# Swapping residues in an antibody Fv against a serine kinase

The target was a serine kinase, or possibly a single domain of one.

Target sequence: MDRAELRLHLERLDAAVPALRASSPDRRHFWQAFANMAAAIESKAMTSEDAQFVGRRAEEILSWHGLESTDQSI

Its binding site combined a helical surface with the loop at its C-terminal end. The binder was an antibody Fv with heavy (HC) and light (LC) chains, each numbered sequentially.

Starting design: VH: QVQLVESGGGVVQPGRSLRLSCAASGFTFSDYRVHWVRQAPGKGLEWVAVIERNGGDTSYIESVKGRFTISRDNSKNTLYLQMNSLRVEDTAVYYCALKFGVTSVKKYNWGQGTLVTVSS VL: DVVMTQSPLSLAVTLGQPASISCRSTQSLLGSDGFNNLNWFQQRPGQSPRRLIYKASIRDSGVPDRFSGSESGTDFTLKISRVEAEDVGLYYCMQSLKNPLTFGQGTKVEIK

Predicted starting complex, target first:
């Protein structure tokens, strides 16, 4: 999957966030579902750079919906 | 392929200096905050320091403040740890580590480590 | 600093049996996002550490479902439902809310 295709899937993920929040019983279920969907997109990247792009965009999507993490994990 | 490779470890006497490097490849290094974590032989993990992605903010454990300096050169995809006034208790394997975003499927966010031995 | 205390420090488990590791924090790890910033790491013999669990109970990608995390206030638990030979190694909890980031002392898991 090239970067243009990855962007399209990420746009669909972004658009799906409100429905995913509404269908999730709590924050943990939402987070797991979102992370799984984003990981599925990331797994289709052909390069490390594109995989990282997917990861960064997923964080931006969460931020755009007010769902930023406070985690400083490594 | 993502890699973090530490180097610059060795055997030194107390009071001497070493500079560690962590060479990053296969990703956009400048997008990530990067950490140093150490592990004394046969002991547990200890977080040492972090540097933010643009080199601005840093933070250290108290025992190394004033002696260690974390820095980065994003044009060379390299993280550094300048270790001055080394003590025997600084003896450890030193890892560089970072977190790829929430979705990363990569198994490795830690290097293989470089051994620093401080002994008389 | 936030102090993380693990117990036990050593655990010998029969293959196929469950294992449980406890971690206690001296301070709340609850972030403004409503998650506890508590992580579990595995270090197999001769390898670098690998994260298993983040946000107290969310498995990292590629982590087998026999690993689970739970929480109650400032008490956290890692469970392995059926220990396999590849699960031998050191396990650490780590808080990621506040600098300095701090680890528990580690728990050595062995097959008896």
């Amino acid at each position: 999957m090239d970067r243009a295709e990855l962007r399209l899937h990420l746009e669909r993920l972004d658009a799906a966030v409100p429905a995913l929040r509404a269908s999730s019983p709590d924050r943990r279920h939402f987070w797991q579902a979102f992370a799984n969907m984003a990981a599925a997109i990331e797994s289709k990247a052909m390069t490390s750079e594109d995989a990282q792009f997917v990861g960064r965009r997923a964080e931006e999507i969460l931020s755009w919906h007010g769902l930023e993490s406070t985690d400083q994990s490594i | 392929q993502v890699q973090l490779v530490e180097s610059g470890g060795g055997v030194v006497q107390p009071g001497r200096s070493l500079r560690l490097s962590c060479a990053a490849s296969g990703f956009t290094f400048s997008d990530y905050r990067v950490h140093w974590v150490r592990q004394a032989p046969g002991k547990g993990l200890e977080w040492v320091a972090v540097i933010e992605r643009n080199g601005g903010d840093t933070s250290y454990i108290e025992s190394v403040k004033g002696r260690f300096t974390i820095s980065r050169d994003n044009s060379k995809n390299t993280l550094y740890l300048q270790m001055n006034s080394l003590r025997v208790e600084d003896t450890a394997v030193y890892y560089c580590a970072l977190k790829f975003g929430v979705t990363s499927v990569k198994k490795y966010n830690w290097g293989q480590g470089t051994l620093v031995t401080v002994s008389s | 600093d936030v102090v993380m205390t693990q117990s036990p420090l050593s655990l010998a488990v029969t293959l196929g049996q469950p294992a449980s590791i406890s971690c206690r924090s001296t301070q709340s790890l609850l972030g403004s996002d409503g998650f506890n910033n508590l992580n579990w790491f595995q270090q197999r013999p001769g390898q670098s550490p690998r994260r298993l669990i983040y946000k107290a109970s969310i498995r990292d990608s590629g982590v087998p479902d026999r690993f689970s995390g739970s929480e109650s206030g400032t008490d956290f638990t890692l469970k392995i439902s059926r220990v396999e030979a590849e699960d031998v190694g050191l396990y650490y909890c780590m808080q990621s809310l506040k600098n300095p980031l701090t680890f528990g002392q580690g728990t050595k898991v062995e097959i008896k």

Every structure and every effect on binding described here came from calculation, not from experiment. Each candidate was built from the best design so far, called the parent, and compared with it.

## Candidate 1: LC N99L

LC N99, in CDR-L3, only grazed target Q72. The swap was predicted to leave binding about the same, so the parent stayed. Leucine also just brushed Q72, while contacts around target S73 and I74 reshuffled. This peripheral position seemed to accept either a polar or a nonpolar side chain.

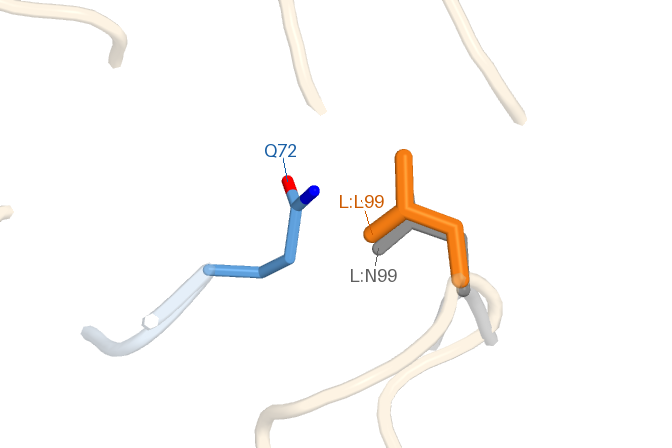
LC N99L near target Q72, with the old side chain gray, the new one orange and target residues blue. Dashes in these pictures mark polar contacts in a single prediction; a bond that most other predictions lack is treated as absent in the text.

## Candidate 2: HC D57S/K99T and LC L97Q

HC D57 had no lasting target contact, HC K99 lay against target S73, and LC L97 made a backbone hydrogen bond to target Q72. Together the swaps were predicted to boost binding, and all were carried forward.

HC S57 remained clear of the target, HC T99 rested against Q72, and LC Q97 skimmed target T70. HC R33 and F100 gained hydrogen bonds to the backbone of target D71 and S73, respectively, while some contacts with target Q52 faded. Replacing the long lysine may have let the target's tail settle, but no swap could be credited alone.

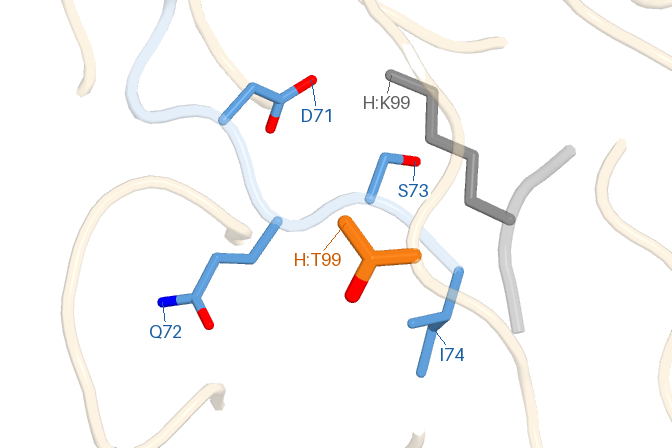
HC K99T with target D71, Q72, S73 and I74, the old binder overlaid on the new pose.

## Candidate 3: HC G101A

HC G101, in CDR-H3, made glancing contact with target E59. Alanine diminished predicted binding and was dropped. The contacts were unchanged and offered no explanation, though the loop may need a backbone shape that glycine adopts more easily.

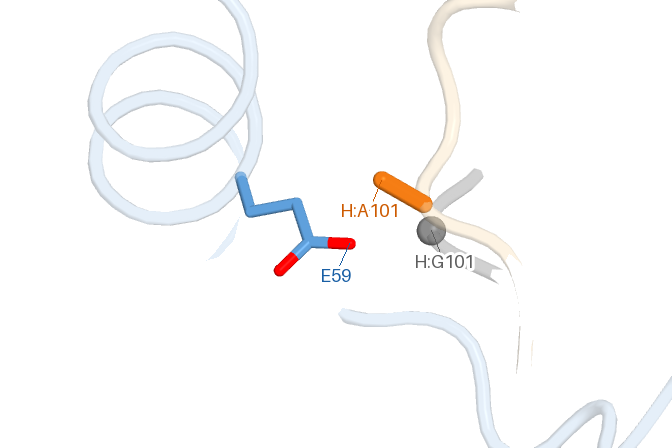
HC G101A beside target E59.

## Candidate 4: LC L101F

LC L101, in CDR-L3, sat against target Q72. Predicted binding fell sharply with this swap, and the parent was kept. The ring met target I74 instead. HC R33 gained a salt bridge to target D71, but LC K55 lost its own, and HC T99 parted from Q72. The extra bulk probably displaced the tail.

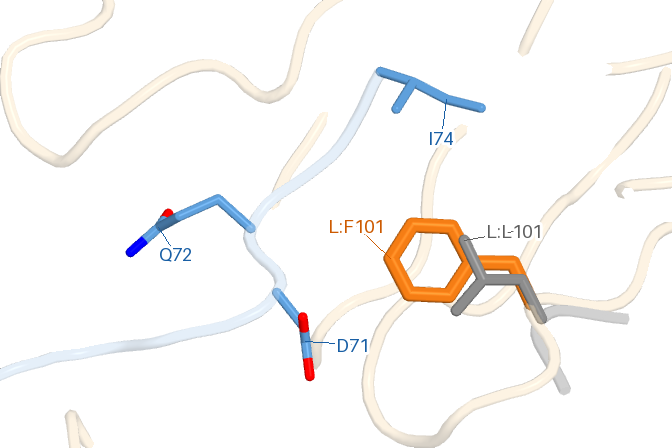
LC L101F with target D71, Q72 and I74.

## Candidate 5: LC G31R

LC G31, in CDR-L1, lightly touched target R27. The swap was predicted to diminish binding greatly and was discarded. No reliable bound arrangement emerged, so contacts could not be read. A long, positive side chain may have crowded the loop or been repelled by target R27 and R28.

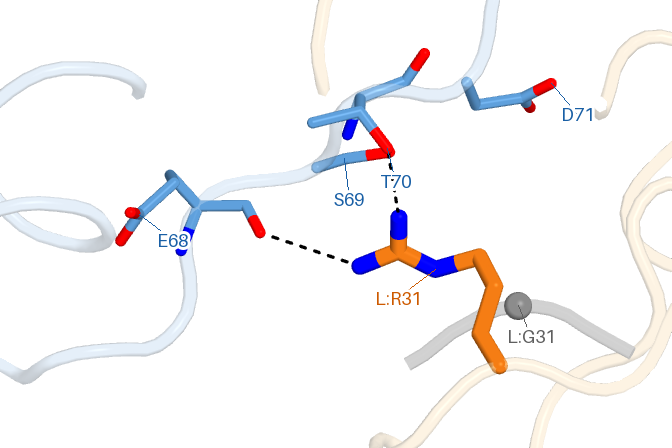
LC G31R with target E68, S69, T70 and D71.

## Candidate 6: LC N37S

LC N37, in CDR-L1, lay against target D71. Serine boosted predicted binding, and this candidate became the parent. The D71 contact persisted and LC D33 gained a hydrogen bond to target S69, although HC R33 lost its bond to the D71 backbone. A smaller polar side chain plausibly let CDR-L1 fit the tail more closely.

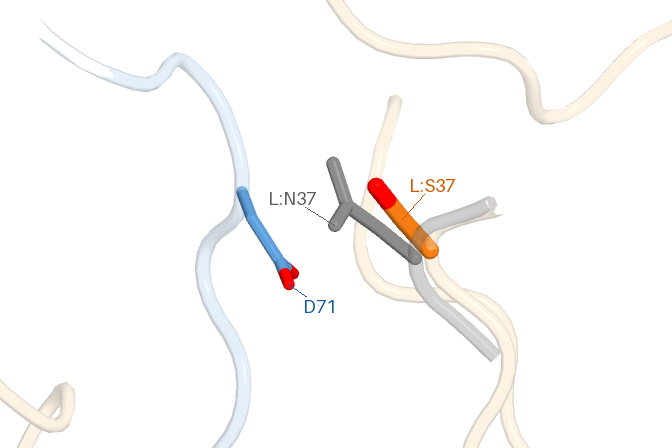
LC N37S beside target D71.

## Candidate 7: HC L98R and LC D33N/I58F

HC L98 brushed target S73 and I74. LC D33 leaned on target W31 and hydrogen-bonded to target S69, while LC I58 grazed W31. The combination was predicted to diminish binding and was not kept.

HC R98 stayed marginal, LC N33 only skimmed target L67 to S69, and LC F58 reached target R28 and Q32. The LC G34 bond to R28 and the LC K55 salt bridge to target D71 disappeared. The new aromatic contact apparently could not offset these polar losses, though the responsible swap was unclear.

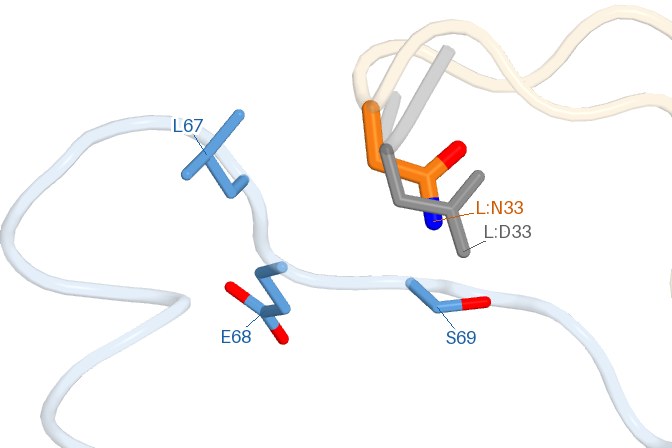
LC D33N with target L67, E68 and S69, the old binder overlaid on the new pose.

## Candidate 8: LC G31D/S37T/Y54G

LC G31 and framework Y54 lightly touched target T70 and S73, respectively, and LC S37 rested against target D71. Modelled binding diminished, so the parent stood.

LC D31 brushed target S69, LC T37 retained the D71 contact, and LC G54 fell out of reach. LC D33 traded its S69 bond for a salt bridge to target R27, while LC S32 and E71 lost their links to target R27 and R28. CDR-L1 had probably shifted, but the swaps' effects could not be separated.

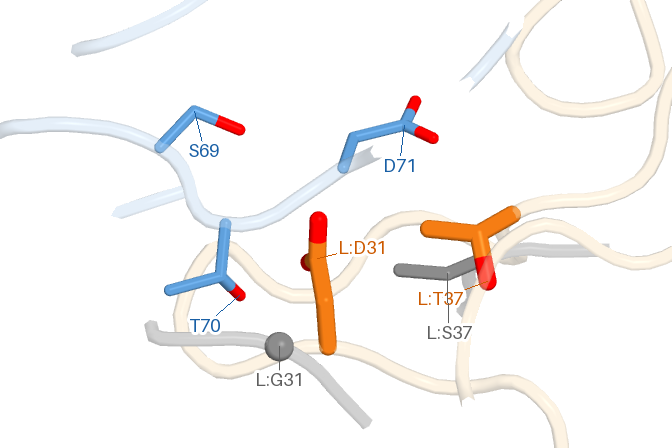
LC G31D/S37T with target S69, T70 and D71.

## Candidate 9: LC G34M/S37R/N39Q

LC G34 made a backbone hydrogen bond to target R28, LC S37 touched target D71, and LC N39 hydrogen-bonded to target S73. A steep drop in predicted binding ruled this set out. The complex could not be modelled with confidence. Each swap enlarged a residue already in contact, making crowding a plausible cause.

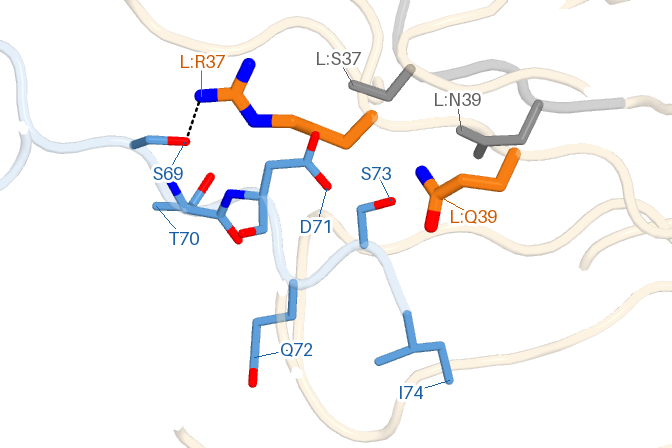
LC S37R/N39Q with target S69 through I74.

## Candidate 10: HC F29L

HC F29, in CDR-H1, made no persistent contact with the target. The swap was predicted to boost binding and was carried forward. Leucine made none either, yet HC R33 regained its bond to the target D71 backbone and touched target Q72, and HC T99 bonded to the Q72 backbone. This position usually points into the antibody core, so a smaller hydrophobe may have repositioned the loop.

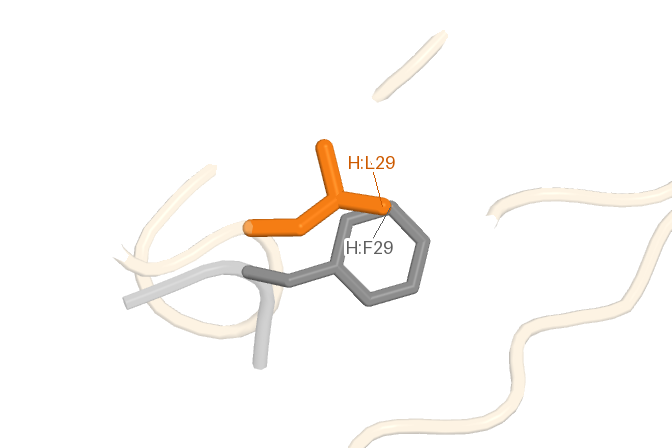
HC F29L, with no target residue near enough to be drawn.

## Candidate 11: LC Q97L

LC Q97 now hydrogen-bonded to target T70. Restoring the original leucine made little difference to predicted binding, and glutamine stayed. Leucine merely grazed target T70 and Q72, and LC S37 lost contact with target D71, while HC V105 met target E42. The T70 bond thus appeared dispensable in this parent.

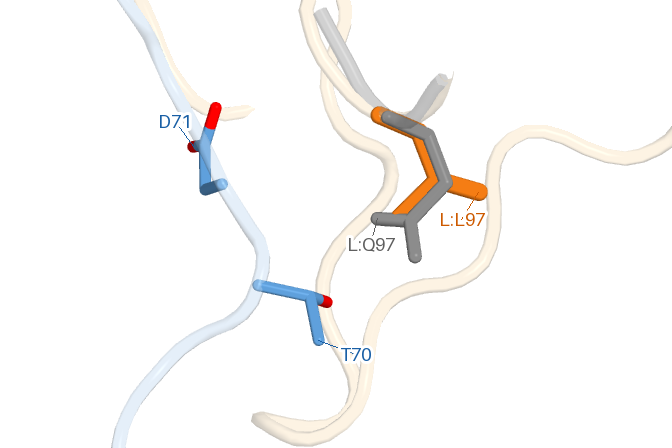
LC Q97L with target T70 and D71.

## Candidate 12: HC F100P

HC F100, in CDR-H3, had only slight contact with target S73. Predicted binding held steady, and the parent was retained. Proline touched S73 just as lightly, and HC D31 picked up target Q52. The aromatic ring seemed to contribute little here.

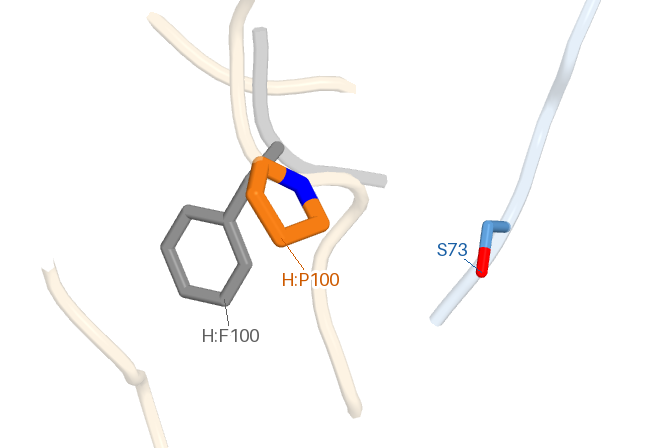
HC F100P beside target S73.

## Candidate 13: HC V50A and LC G34S/S96N

HC V50 brushed target Q72, and LC G34 bonded through its backbone to target R28. LC S96 hydrogen-bonded to target D71 and the Q72 backbone, and nestled against Q72 and S73. These swaps were predicted to diminish binding severely and were dropped. No dependable placement was found. Enlarging LC G34 or the closely engaged LC S96 could have been responsible, but neither was tested alone.

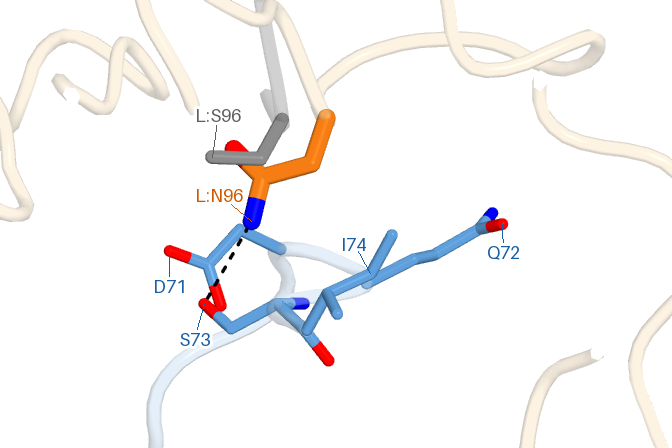
LC S96N with target D71, Q72, S73 and I74.

## Candidate 14: LC K98Q

LC K98, in CDR-L3, had no stable target contact. Removing its charge left predicted binding essentially unchanged, so the parent stayed. Glutamine just reached target Q72, and HC D31 and V105 gained contacts with target Q52 and E42. The charge probably mattered little at this edge.

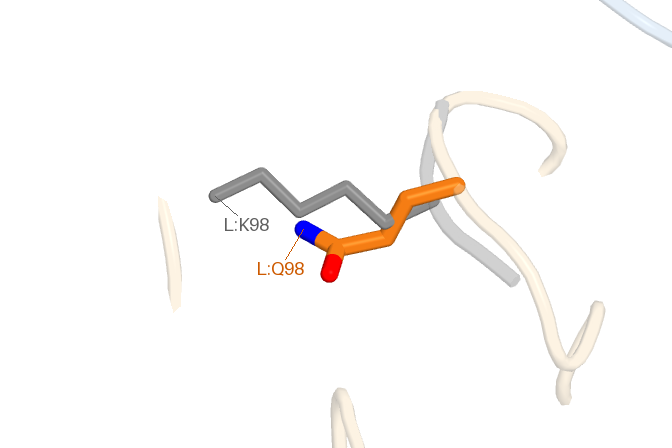
LC K98Q, with no target residue close enough to appear.

## Candidate 15: HC R53Q and LC G34K/F35Y

HC R53 formed salt bridges with target E59 and E68. LC G34 held its backbone bond to target R28, and LC F35 lay against target R28 and Q32. Predicted binding diminished greatly, and the set was discarded.

HC Q53 lost touch with the target, LC K34 moved against target R27, and LC Y35 shifted to target W31. HC R33 and T99 also lost bonds to the tail's backbone. Removing salt bridges and placing lysine beside arginine were both plausible costs.

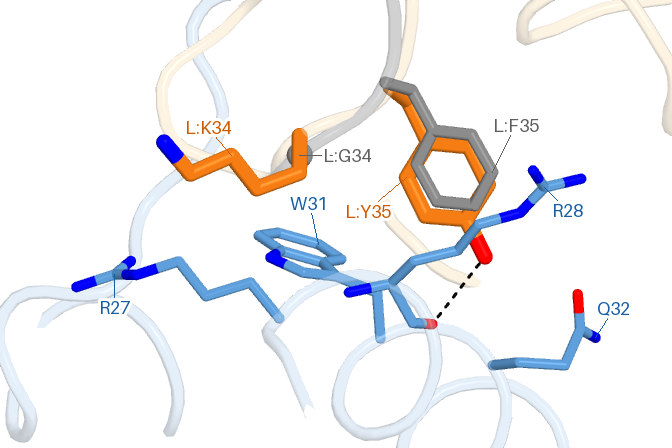
LC G34K/F35Y with target R27, R28, W31 and Q32.

## Candidate 16: LC N36Y

LC N36, in CDR-L1, skimmed target R28. Tyrosine was predicted to diminish binding and was not adopted. It made no firmer contact with R28, while HC R33 and LC S37 both lost their hold on target D71. The large ring may have disturbed the neighboring loop residues.

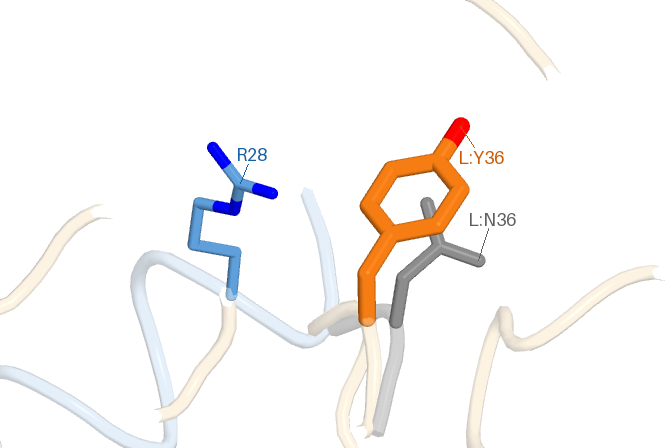
LC N36Y beside target R28.

## The resulting design

Candidate 10 was the best overall, carrying HC F29L/D57S/K99T and LC N37S/L97Q. Its predicted binding was far stronger than the start's, with moderate confidence in the modelled interface.

Final design: VH: QVQLVESGGGVVQPGRSLRLSCAASGFTLSDYRVHWVRQAPGKGLEWVAVIERNGGSTSYIESVKGRFTISRDNSKNTLYLQMNSLRVEDTAVYYCALTFGVTSVKKYNWGQGTLVTVSS VL: DVVMTQSPLSLAVTLGQPASISCRSTQSLLGSDGFNSLNWFQQRPGQSPRRLIYKASIRDSGVPDRFSGSESGTDFTLKISRVEAEDVGLYYCMQSQKNPLTFGQGTKVEIK

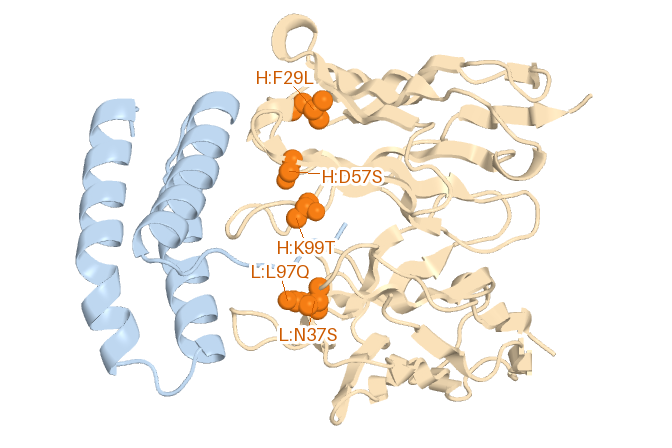
The final complex, with the target pale blue, the binder pale orange and side chains that differ from the start as orange spheres.

## What this target wants from a binder

The predictions favored a close, polar fit around the target's tail. Small hydroxyl side chains at LC S37, LC S96 and HC T99 lined target D71 to S73. LC K55 paired with D71, HC R33 bonded to its backbone, and LC N39 and R51 bonded to S73. Target I74 sat among hydrophobic HC W110, LC F41 and LC M94.

On the helices, the favored design placed hydrophobic HC V102 against target W31, F34 and L62, and aromatic LC F35 against target R28 and Q32. Opposite charges paired HC D31 with target R56, HC R53 with target E59 and loop residue E68, and LC E71 with target R28. Behind the interface, leucine was preferred to phenylalanine at HC 29, while HC 100 and LC 97 to 99 tolerated the swaps tried.

The predictions argued against added bulk at LC G31, N36 and L101 or HC G101. Every candidate that replaced LC G34 also fared much worse, though always alongside other swaps, so keeping that glycine was the safer choice.